Reading a nanobody interface on a cold-shock protein

The target is a bacterial protein of the cold-shock DNA-binding family, a small fold best known for gripping single-stranded nucleic acids. The sequence used here may be one domain of it.

Target sequence: MLQEGKIKFFDSQKGFGFISPNEGNKDIFVHRNNVENLGFDQGLKDGEAVEFDVEETSKGLSAINVRSLA

The site is a patch of strands and loops. Its strands supply aromatic residues, Phe9, Phe16, Phe18, Phe29 and His31, along with Lys8, Asp11 and Gly15. Its loops supply Gln13, Lys14, Asn25, Lys26, Asp27, Asn33 and Lys59. It is therefore greasy in the middle, with charged and polar groups around it.

The binder is a nanobody, a single antibody domain that usually makes contact through three loops, CDR1, CDR2 and CDR3. Its residues are numbered straight along the chain.

Starting nanobody: EVQLVESGGGLVQPGGSLRLSCAASGVTLKIEGMGWFRQAPGKGREFVATHTPDGGGSRTNYADSVKGRFTISRDNAGNSVYLQMNSLRAEDTAVYYCLFILAPPGDEDELFLYWGQGTQVTVSS

In silico complex, binder last:
């Protein structure tokens, strides 16, 4: 289900970060490969608004189909 | 297998300090990141701090609510991460979880997240 949130932090060199959902109380892991239109070595900025889905895996929740709303 | 053990939690008065430790064993993969999250009663698990190794140094990130009071660090000789918590407040009361993010050498796109079992921090007069 599609959700909106803000980037809590994103480390562009390691290619991961966490999203704080607008509706909810748990920060969600995001990998660069699940961010649409993100170039190599590019990242998302702290506080950047995003749209995303959540995938449940054996290791926990991960954000997929992440798209910047900026 | 990878196992994480948090320690250093406890009861402390407002304005006090605690130092959390997280020791990882069974680590055979490259450490791409380390961090601390917390979960207060009735709330979800929230980000506190991260430490990401970089070839010539490291990057750290903190939640706004803890900046200036908490410091994340690591043991360069081992697989341990620490959280120094100063000027503690009642709102810092939570179970604190450490996180290790590991990857196979040469495969930075395959990340594995490992969480500790948690250590309780209670700030109360």
């Amino acid at each position: 289900m599609l959700q909106e949130g803000k980037i809590k932090f994103f480390d562009s060199q390691k290619g991961f970060g966490f999203i704080s959902p607008n509706e909810g109380n748990k920060d969600i892991f995001v990998h660069r490969n699940n961010v649409e239109n993100l170039g190599f070595d590019q990242g998302l900025k702290d506080g950047e608004a995003v749209e995303f889905d959540v995938e449940e895996t054996s290791k926990g929740l991960s954000a997929i189909n992440v798209r910047s709303l900026a | 297998e990878v196992q994480l053990v948090e320690s250093g939690g406890g009861l402390v008065q407002p304005g006090g300090s605690l130092r959390l430790s997280c020791a990882a064993s069974g680590v055979t993969l490259k450490i791409e990141g380390m961090g601390w999250f917390r979960q207060a009663p009735g709330k979800g698990r929230e980000f506190v701090a991260t430490h990401t190794p970089d070839g010539g140094g490291s990057r750290t990130n903190y939640a706004d609510s803890v900046k200036g009071r908490f410091t994340i660090s690591r043991d360069n000789a081992g697989n341990s991460v620490y959280l120094q918590m100063n000027s503690l407040r009642a709102e810092d009361t939570a179970v604190y979880y450490c996180l290790f993010i590991l990857a196979p050498p040469g495969d930075e796109d395959e990340l594995f997240l490992y969480w500790g079992q948690g250590t309780q921090v209670t700030v109360s007069s």

Every structure and every verdict on binding below is computed from a modelled interface; nothing has been measured. Each mutant is compared with the template, the best design so far, which at first is the starting nanobody.

1. Problem: When comparing with the template, could you tell me if the R59K mutant, changed in CDR2, has improved predicted binding to the target? Solution: No, predicted binding is on a par, and the template stays. The model does not place the starting nanobody on the target with any confidence, so no contact can be read for Arg59 or Lys59. The edit keeps the positive charge, which may be why little changes.

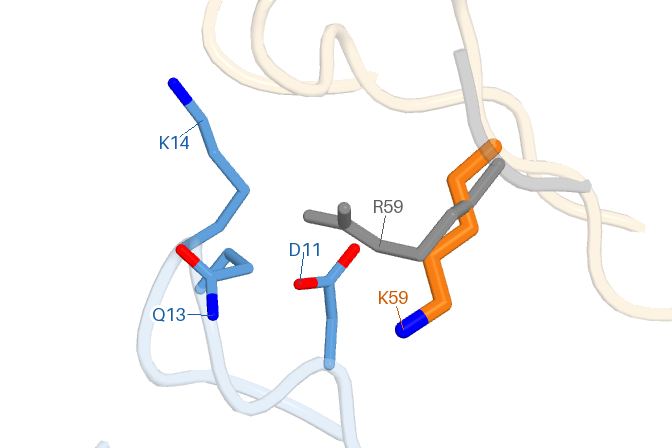
Close-up of R59K beside target residues Asp11, Gln13 and Lys14, with the old side chain in gray, the new one in orange and the target's residues in blue. In every panel, a dashed line is a polar contact in that particular model; the description keeps to bonds found in a majority of the models.

2. Problem: What would you expect E32T (CDR1), R59N (CDR2) and Y114L (CDR3) together to do to the strength of binding, if anything? Solution: Probably weaken it, by prediction, so the template is kept. The edits remove a negative charge, a positive charge and an aromatic ring. With no reliable placement before or after, the contacts cannot say which loss matters.

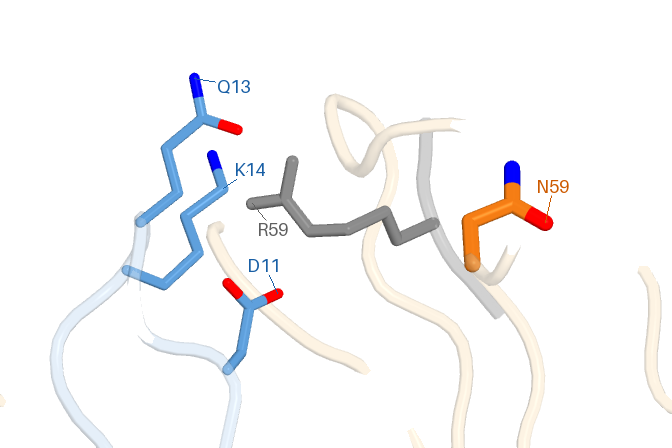
Close-up of R59N beside target residues Asp11, Gln13 and Lys14.

3. Problem: I would be grateful to learn whether the mutant with K30S and G33A in CDR1 and F112Y in CDR3 is expected to keep, gain or lose binding. Solution: Likely to keep it, so the template does not change. One edit removes a positive charge, one adds a methyl group, and one adds a hydroxyl to an aromatic ring. The model still gives no dependable placement, so small opposing effects could be hidden in the level result.

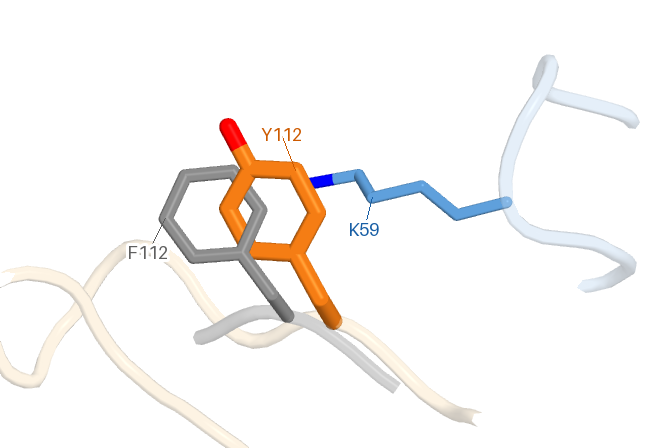
Close-up of F112Y beside target residue Lys59.

4. Problem: Should E32K (CDR1), T52I (CDR2) and L113W (CDR3) go into the affinity-maturation round? Solution: No; as a set they seem to undermine predicted binding, and the template stands. E32K reverses a charge, T52I trades a polar side chain for a greasy one, and L113W brings in a much larger ring. No contacts are resolved, so none of the three can be singled out.

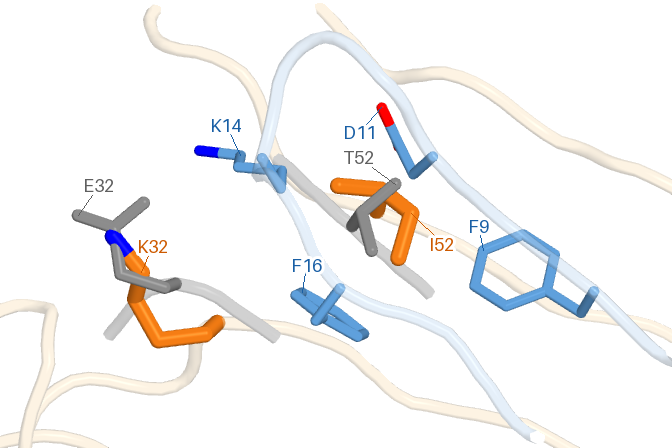
Close-up of T52I and E32K beside target residues Phe9, Asp11, Lys14 and Phe16.

5. Problem: I'm tempted to drop the mutant with T52S (CDR2), D109M and L111G (both CDR3) from the panel. Would that mean missing a better binder? Solution: No, drop it; predicted binding declines and the template is retained. T52S is a mild change, whereas L111G deletes a whole greasy side chain and D109M removes a charge. The larger changes look the likelier culprits, but no modelled contact confirms that.

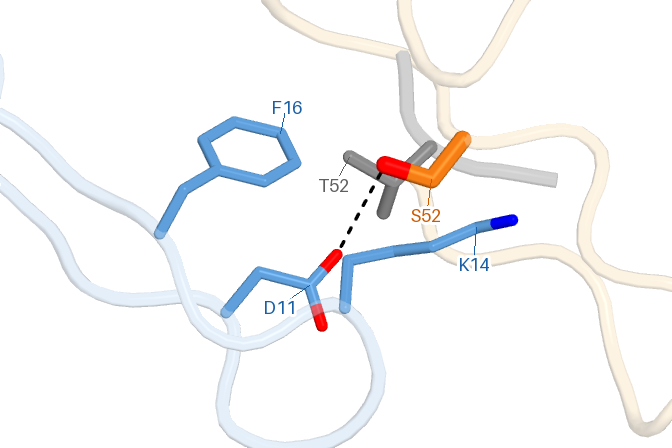
Close-up of T52S beside target residues Asp11, Lys14 and Phe16.

6. Problem: Compared with the template, does D54H, a single edit in CDR2, improve predicted binding? Solution: No, it is on a par, and the template stays as it is. Histidine replaces a negative charge with a polar ring. Because this edit is tested alone, the result is clean: in this background the swap makes no clear difference. The model offers no trustworthy contacts to explain why.

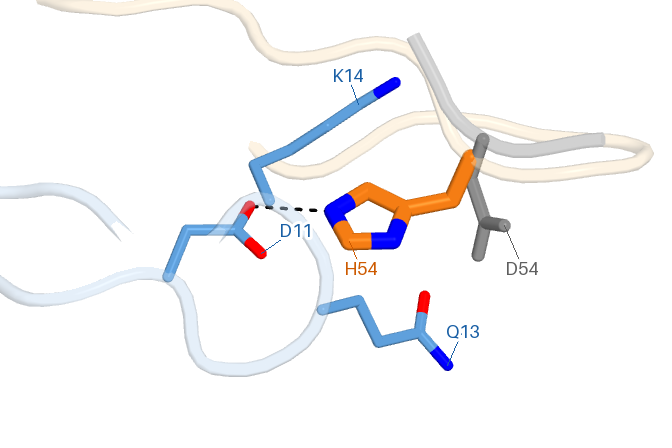
Close-up of D54H beside target residues Asp11, Gln13 and Lys14.

7. Problem: What would you expect T50I, T52K and R59Y in CDR2, plus F112D in CDR3, to do to the strength of binding? Solution: Probably weaken it, the prediction says, so the template is unchanged. The set mixes a greasy gain at 50 with a new positive charge at 52, a lost one at 59, and a negative charge in place of an aromatic ring at 112. Again no contacts are resolved, and the blame cannot be divided.

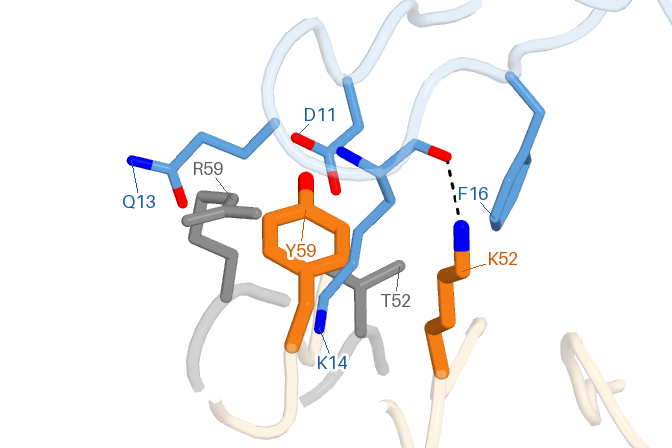
Close-up of T52K and R59Y beside target residues Asp11, Gln13, Lys14 and Phe16.

8. Problem: Is the mutant carrying D109Q, F112H and Y114W, all in CDR3, expected to keep, gain or lose binding? Solution: Likely to keep it, so the template carries on. Two of the edits exchange one ring for another, and the third swaps a charged side chain for a neutral polar one. That conservative character may account for the level result, though the model shows no contacts to test the idea.

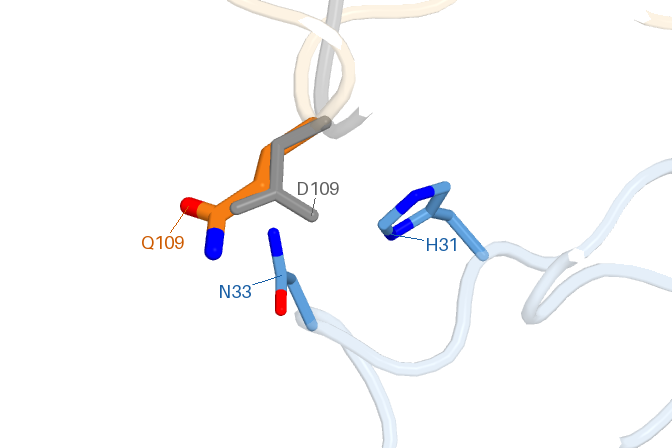
Close-up of D109Q beside target residues His31 and Asn33.

9. Problem: Should T50F, T52I and D54H, three edits in CDR2, go into the affinity-maturation round? Solution: Yes; together they seem to boost predicted binding, and this mutant becomes the template. The contacts can now be read. Phe50 lies against the target's Phe9 and Phe16, Ile52 nestles against Asp11, Lys14 and Phe16, and His54 hydrogen-bonds to Asp11 and Gln13 while resting on Gln13 and Lys14. Two greasy side chains plausibly suit this aromatic patch. D54H did nothing clear alone, and T52I sat in a losing set, so the gain may depend on the combination.

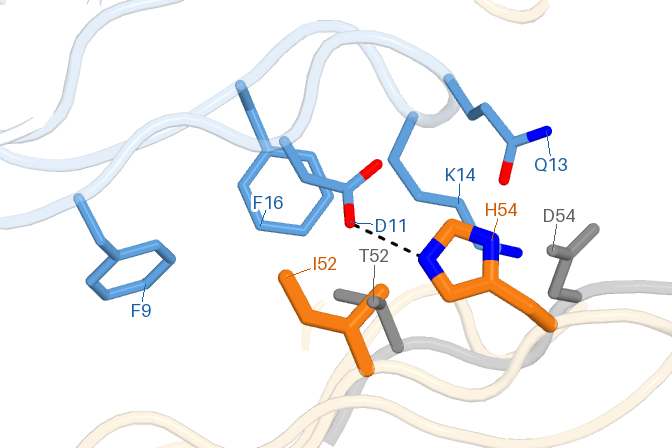
Close-up of T52I and D54H beside target residues Phe9, Asp11, Gln13, Lys14 and Phe16.

10. Problem: I'm tempted to drop the mutant with F50Y (CDR2), L99Y and L113R (both CDR3). Would that mean missing a better binder? Solution: No, drop it; predicted binding falls by a large margin, and the template holds. In the template, Phe50 touches Phe9 and Phe16, Leu99 touches Phe18, and Leu113 touches Phe29. In the mutant the confident placement is gone. All three edits add polarity where the template is greasy, and the charge of Arg113 beside Phe29 is probably the harshest misfit.

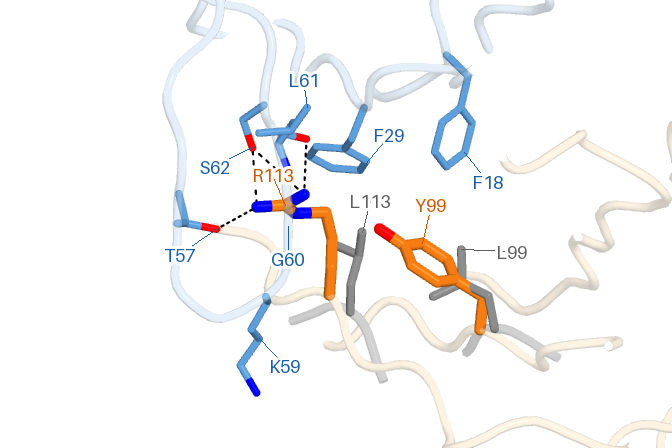
Close-up of L113R and L99Y beside target residues Phe18, Phe29, Thr57, Lys59, Gly60, Leu61 and Ser62.

11. Problem: Against the template, does the mutant with E32D (CDR1), I52R and P53D (both CDR2) show improved predicted binding? Solution: No, predicted binding declines, and the template remains. There, Glu32 forms a salt bridge with Lys14, Ile52 sits against Asp11, Lys14 and Phe16, and the backbone of Pro53 hydrogen-bonds to Lys14. None of these survives in a reliable placement. I52R puts a positive charge near Lys14, a likely source of repulsion, but the three edits are not separated.

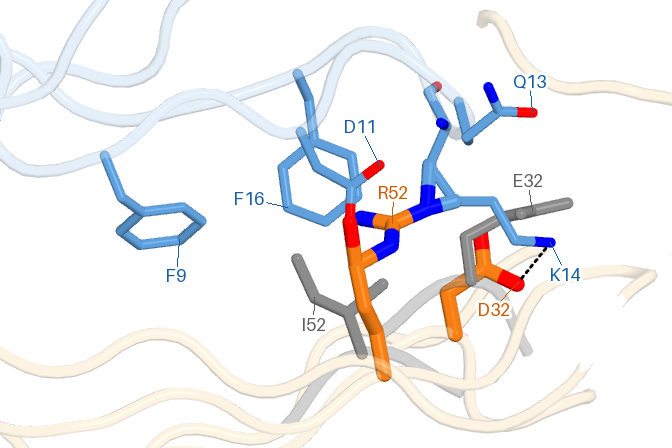
Close-up of I52R and E32D beside target residues Phe9, Asp11, Gln13, Lys14 and Phe16.

12. Problem: What would you expect F50I (CDR2), P104E and L111Y (both CDR3) to do to the strength of binding? Solution: Probably strengthen it, by prediction, so this mutant is the new template. Tyr111 keeps the contacts Leu111 had with Phe16, Phe29 and His31, and its side chain adds a hydrogen bond to the backbone of Lys14. Ile50 keeps Phe9 but loses Phe16, and position 104 has no lasting contact either way. Elsewhere, Ile101 loses Phe29 and Asp109 loses His31. Tyr111 is the most visible gain, though the set does not isolate it.

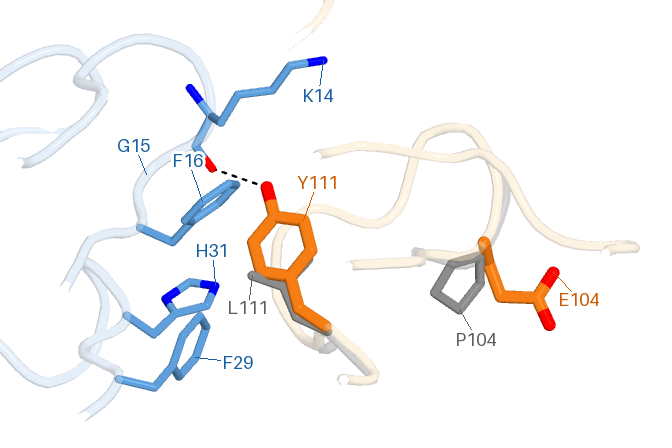
Close-up of L111Y and P104E beside target residues Lys14, Gly15, Phe16, Phe29 and His31.

13. Problem: Is the R59A mutant, a single edit in CDR2, expected to keep, gain or lose binding? Solution: Likely to gain it, and the mutant is carried forward as the template. This is a surprise on paper. Arg59 forms a salt bridge with the target's Asp11, while Ala59 only grazes that residue. The listed contacts do not explain the predicted gain. The lesson is that a salt bridge seen in a model is not proof of a net benefit.

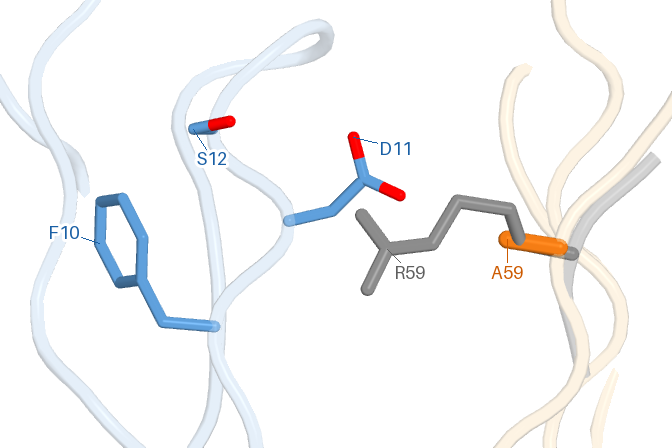
Close-up of R59A beside target residues Phe10, Asp11 and Ser12.

14. Problem: Should E32I and G33A (CDR1), G55D (CDR2) and D107N (CDR3) go into the affinity-maturation round? Solution: Yes; the set seems to boost predicted binding and becomes the template. Ile32 gives up Glu32's salt bridge with Lys14 but still rests on Lys14 and adds Phe16. Ala33 also reaches Phe16, and Ile50 now touches it too. Asp55 meets Gln13 only lightly, and position 107 has no lasting contact. Tyr111 gains contact with Lys14, and Asp109 gains a backbone hydrogen bond to Asn33, while Pro53 and His54 each lose a contact with Lys14. More greasy cover over Phe16 is a reasonable explanation, shared among the edits.

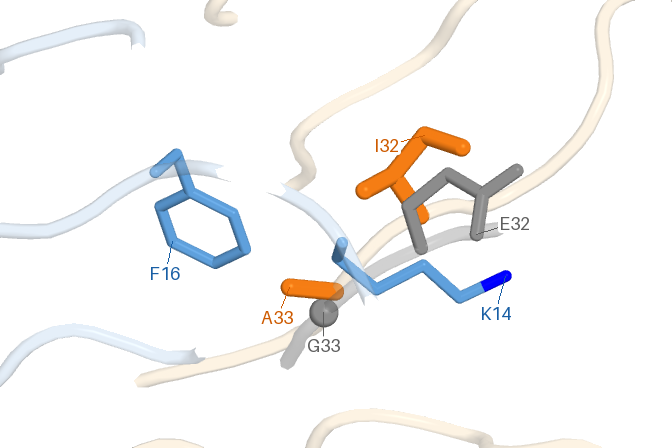
Close-up of E32I and G33A beside target residues Lys14 and Phe16.

15. Problem: I'm tempted to drop the mutant with I32T (CDR1), I52T (CDR2), L99F and E110Y (both CDR3). Would a better binder be missed? Solution: No, drop it; the predicted loss is large, and the template stays. Ile32 and Ile52 both cover Lys14 and Phe16, with Ile52 also on Asp11; Leu99 meets Phe18, and Glu110 forms a salt bridge with Lys59. The mutant has no dependable placement. Two greasy side chains turn polar and one charge partner disappears, which together could plausibly undo the interface.

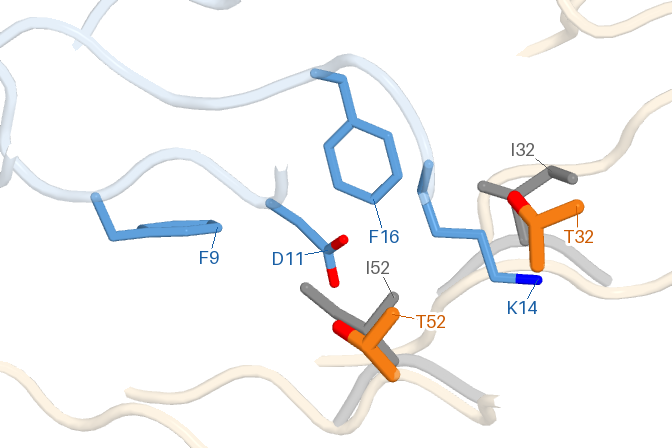
Close-up of I52T and I32T beside target residues Phe9, Asp11, Lys14 and Phe16.

16. Problem: Compared with the template, does the mutant with K30S (CDR1), D55G (CDR2), Y111L and F112Y (both CDR3) improve predicted binding? Solution: No, predicted binding declines, and the template is kept. K30S removes a positive charge sitting close to Lys14, and Glu108 gains a salt bridge with Lys14, yet neither rescues the set. Leu111 keeps Phe16, Phe29 and His31 but loses Tyr111's hydrogen bond and contact at Lys14. Tyr112 still lies on Lys59, Gly55 loses a faint touch on Gln13, His54 regains Lys14, and Asp109 loses its backbone bond to Asn33. The loss at Tyr111 is a likely contributor.

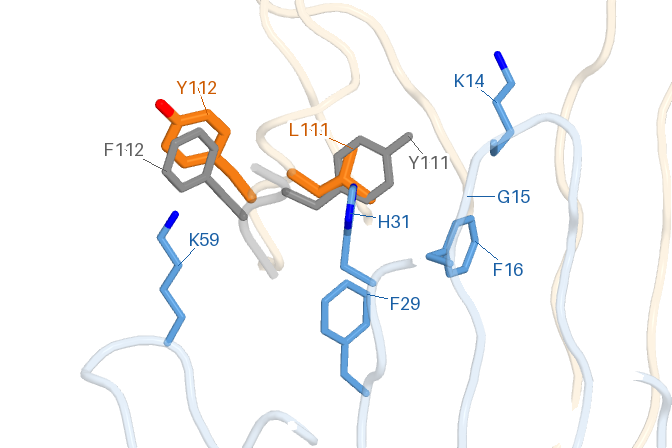
Close-up of Y111L and F112Y beside target residues Lys14, Gly15, Phe16, Phe29, His31 and Lys59.

17. Problem: What would you expect I32S (CDR1), H54F (CDR2) and D109S (CDR3) to do to the strength of binding? Solution: Probably weaken it, and by a large predicted margin, so the template is unchanged. Ser32 loses Phe16 and keeps only a glancing touch on Lys14. Phe54 still meets Gln13 but loses both its contact with Asp11 and the hydrogen bond there, which its greasy ring cannot replace. The backbone bond of residue 109 shifts from Asn33 to His31. A new salt bridge from Glu108 to Lys14 does not make up for this.

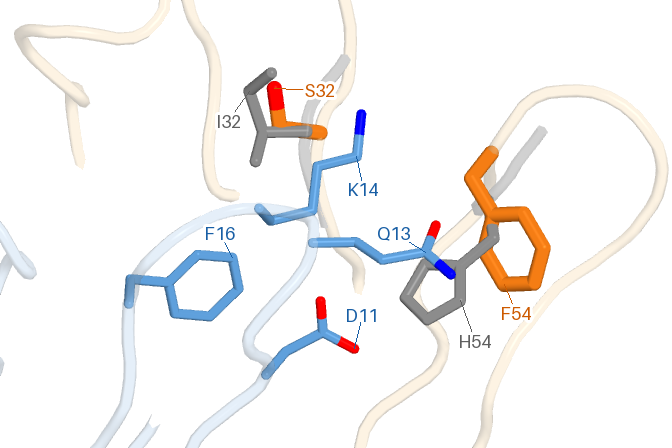
Close-up of H54F and I32S beside target residues Asp11, Gln13, Lys14 and Phe16.

The best design overall is therefore the mutant from problem 14. It is predicted to bind far better than the starting nanobody, through a modelled interface of moderate confidence.

Final nanobody: EVQLVESGGGLVQPGGSLRLSCAASGVTLKIIAMGWFRQAPGKGREFVAIHIPHDGGSATNYADSVKGRFTISRDNAGNSVYLQMNSLRAEDTAVYYCLFILAEPGNEDEYFLYWGQGTQVTVSS

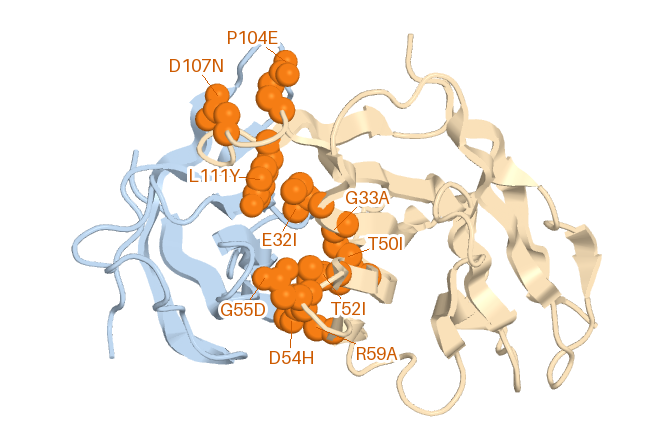
The whole final complex, with the target in pale blue, the binder in pale orange, and the side chains that differ from the start shown as orange spheres.

What does this target want from a binder? The predictions favor greasy side chains over its aromatic patch. Isoleucine at 32, 50 and 52 covers Phe9, Phe16 and the flank of Lys14, while Leu99 and Leu113 meet Phe18 and Phe29. Polar or charged replacements at 32 and 52 appear only in losing sets once the contacts can be read. At 99 and 113 every replacement tried, even an aromatic one, sits in a losing set. Since all of these came in company, each position's own share is uncertain.

Around that core, the predictions favor side chains that combine contact with a hydrogen bond: Tyr111, which reaches the backbone of Lys14, and His54, which reaches Asp11. Histidine at 54 shows no benefit alone in the starting nanobody, so it seems to need its neighbors. Glu110 suits Lys59, although its only test was in a group. Position 112 appears to tolerate a change of ring, while a negative charge there sits in a losing set. The framework helps too, with Phe37 on Phe18, Phe47 on Lys8 and Phe9, and Arg45 bonded through its backbone to Asp27.

The predictions advise against placing positive charge near Lys14 or Phe29, and against trusting every salt bridge: alanine at 59, tested alone, does better than arginine despite losing one. The changes at 104 and 107 touch nothing lasting, so they may simply have come along with the others.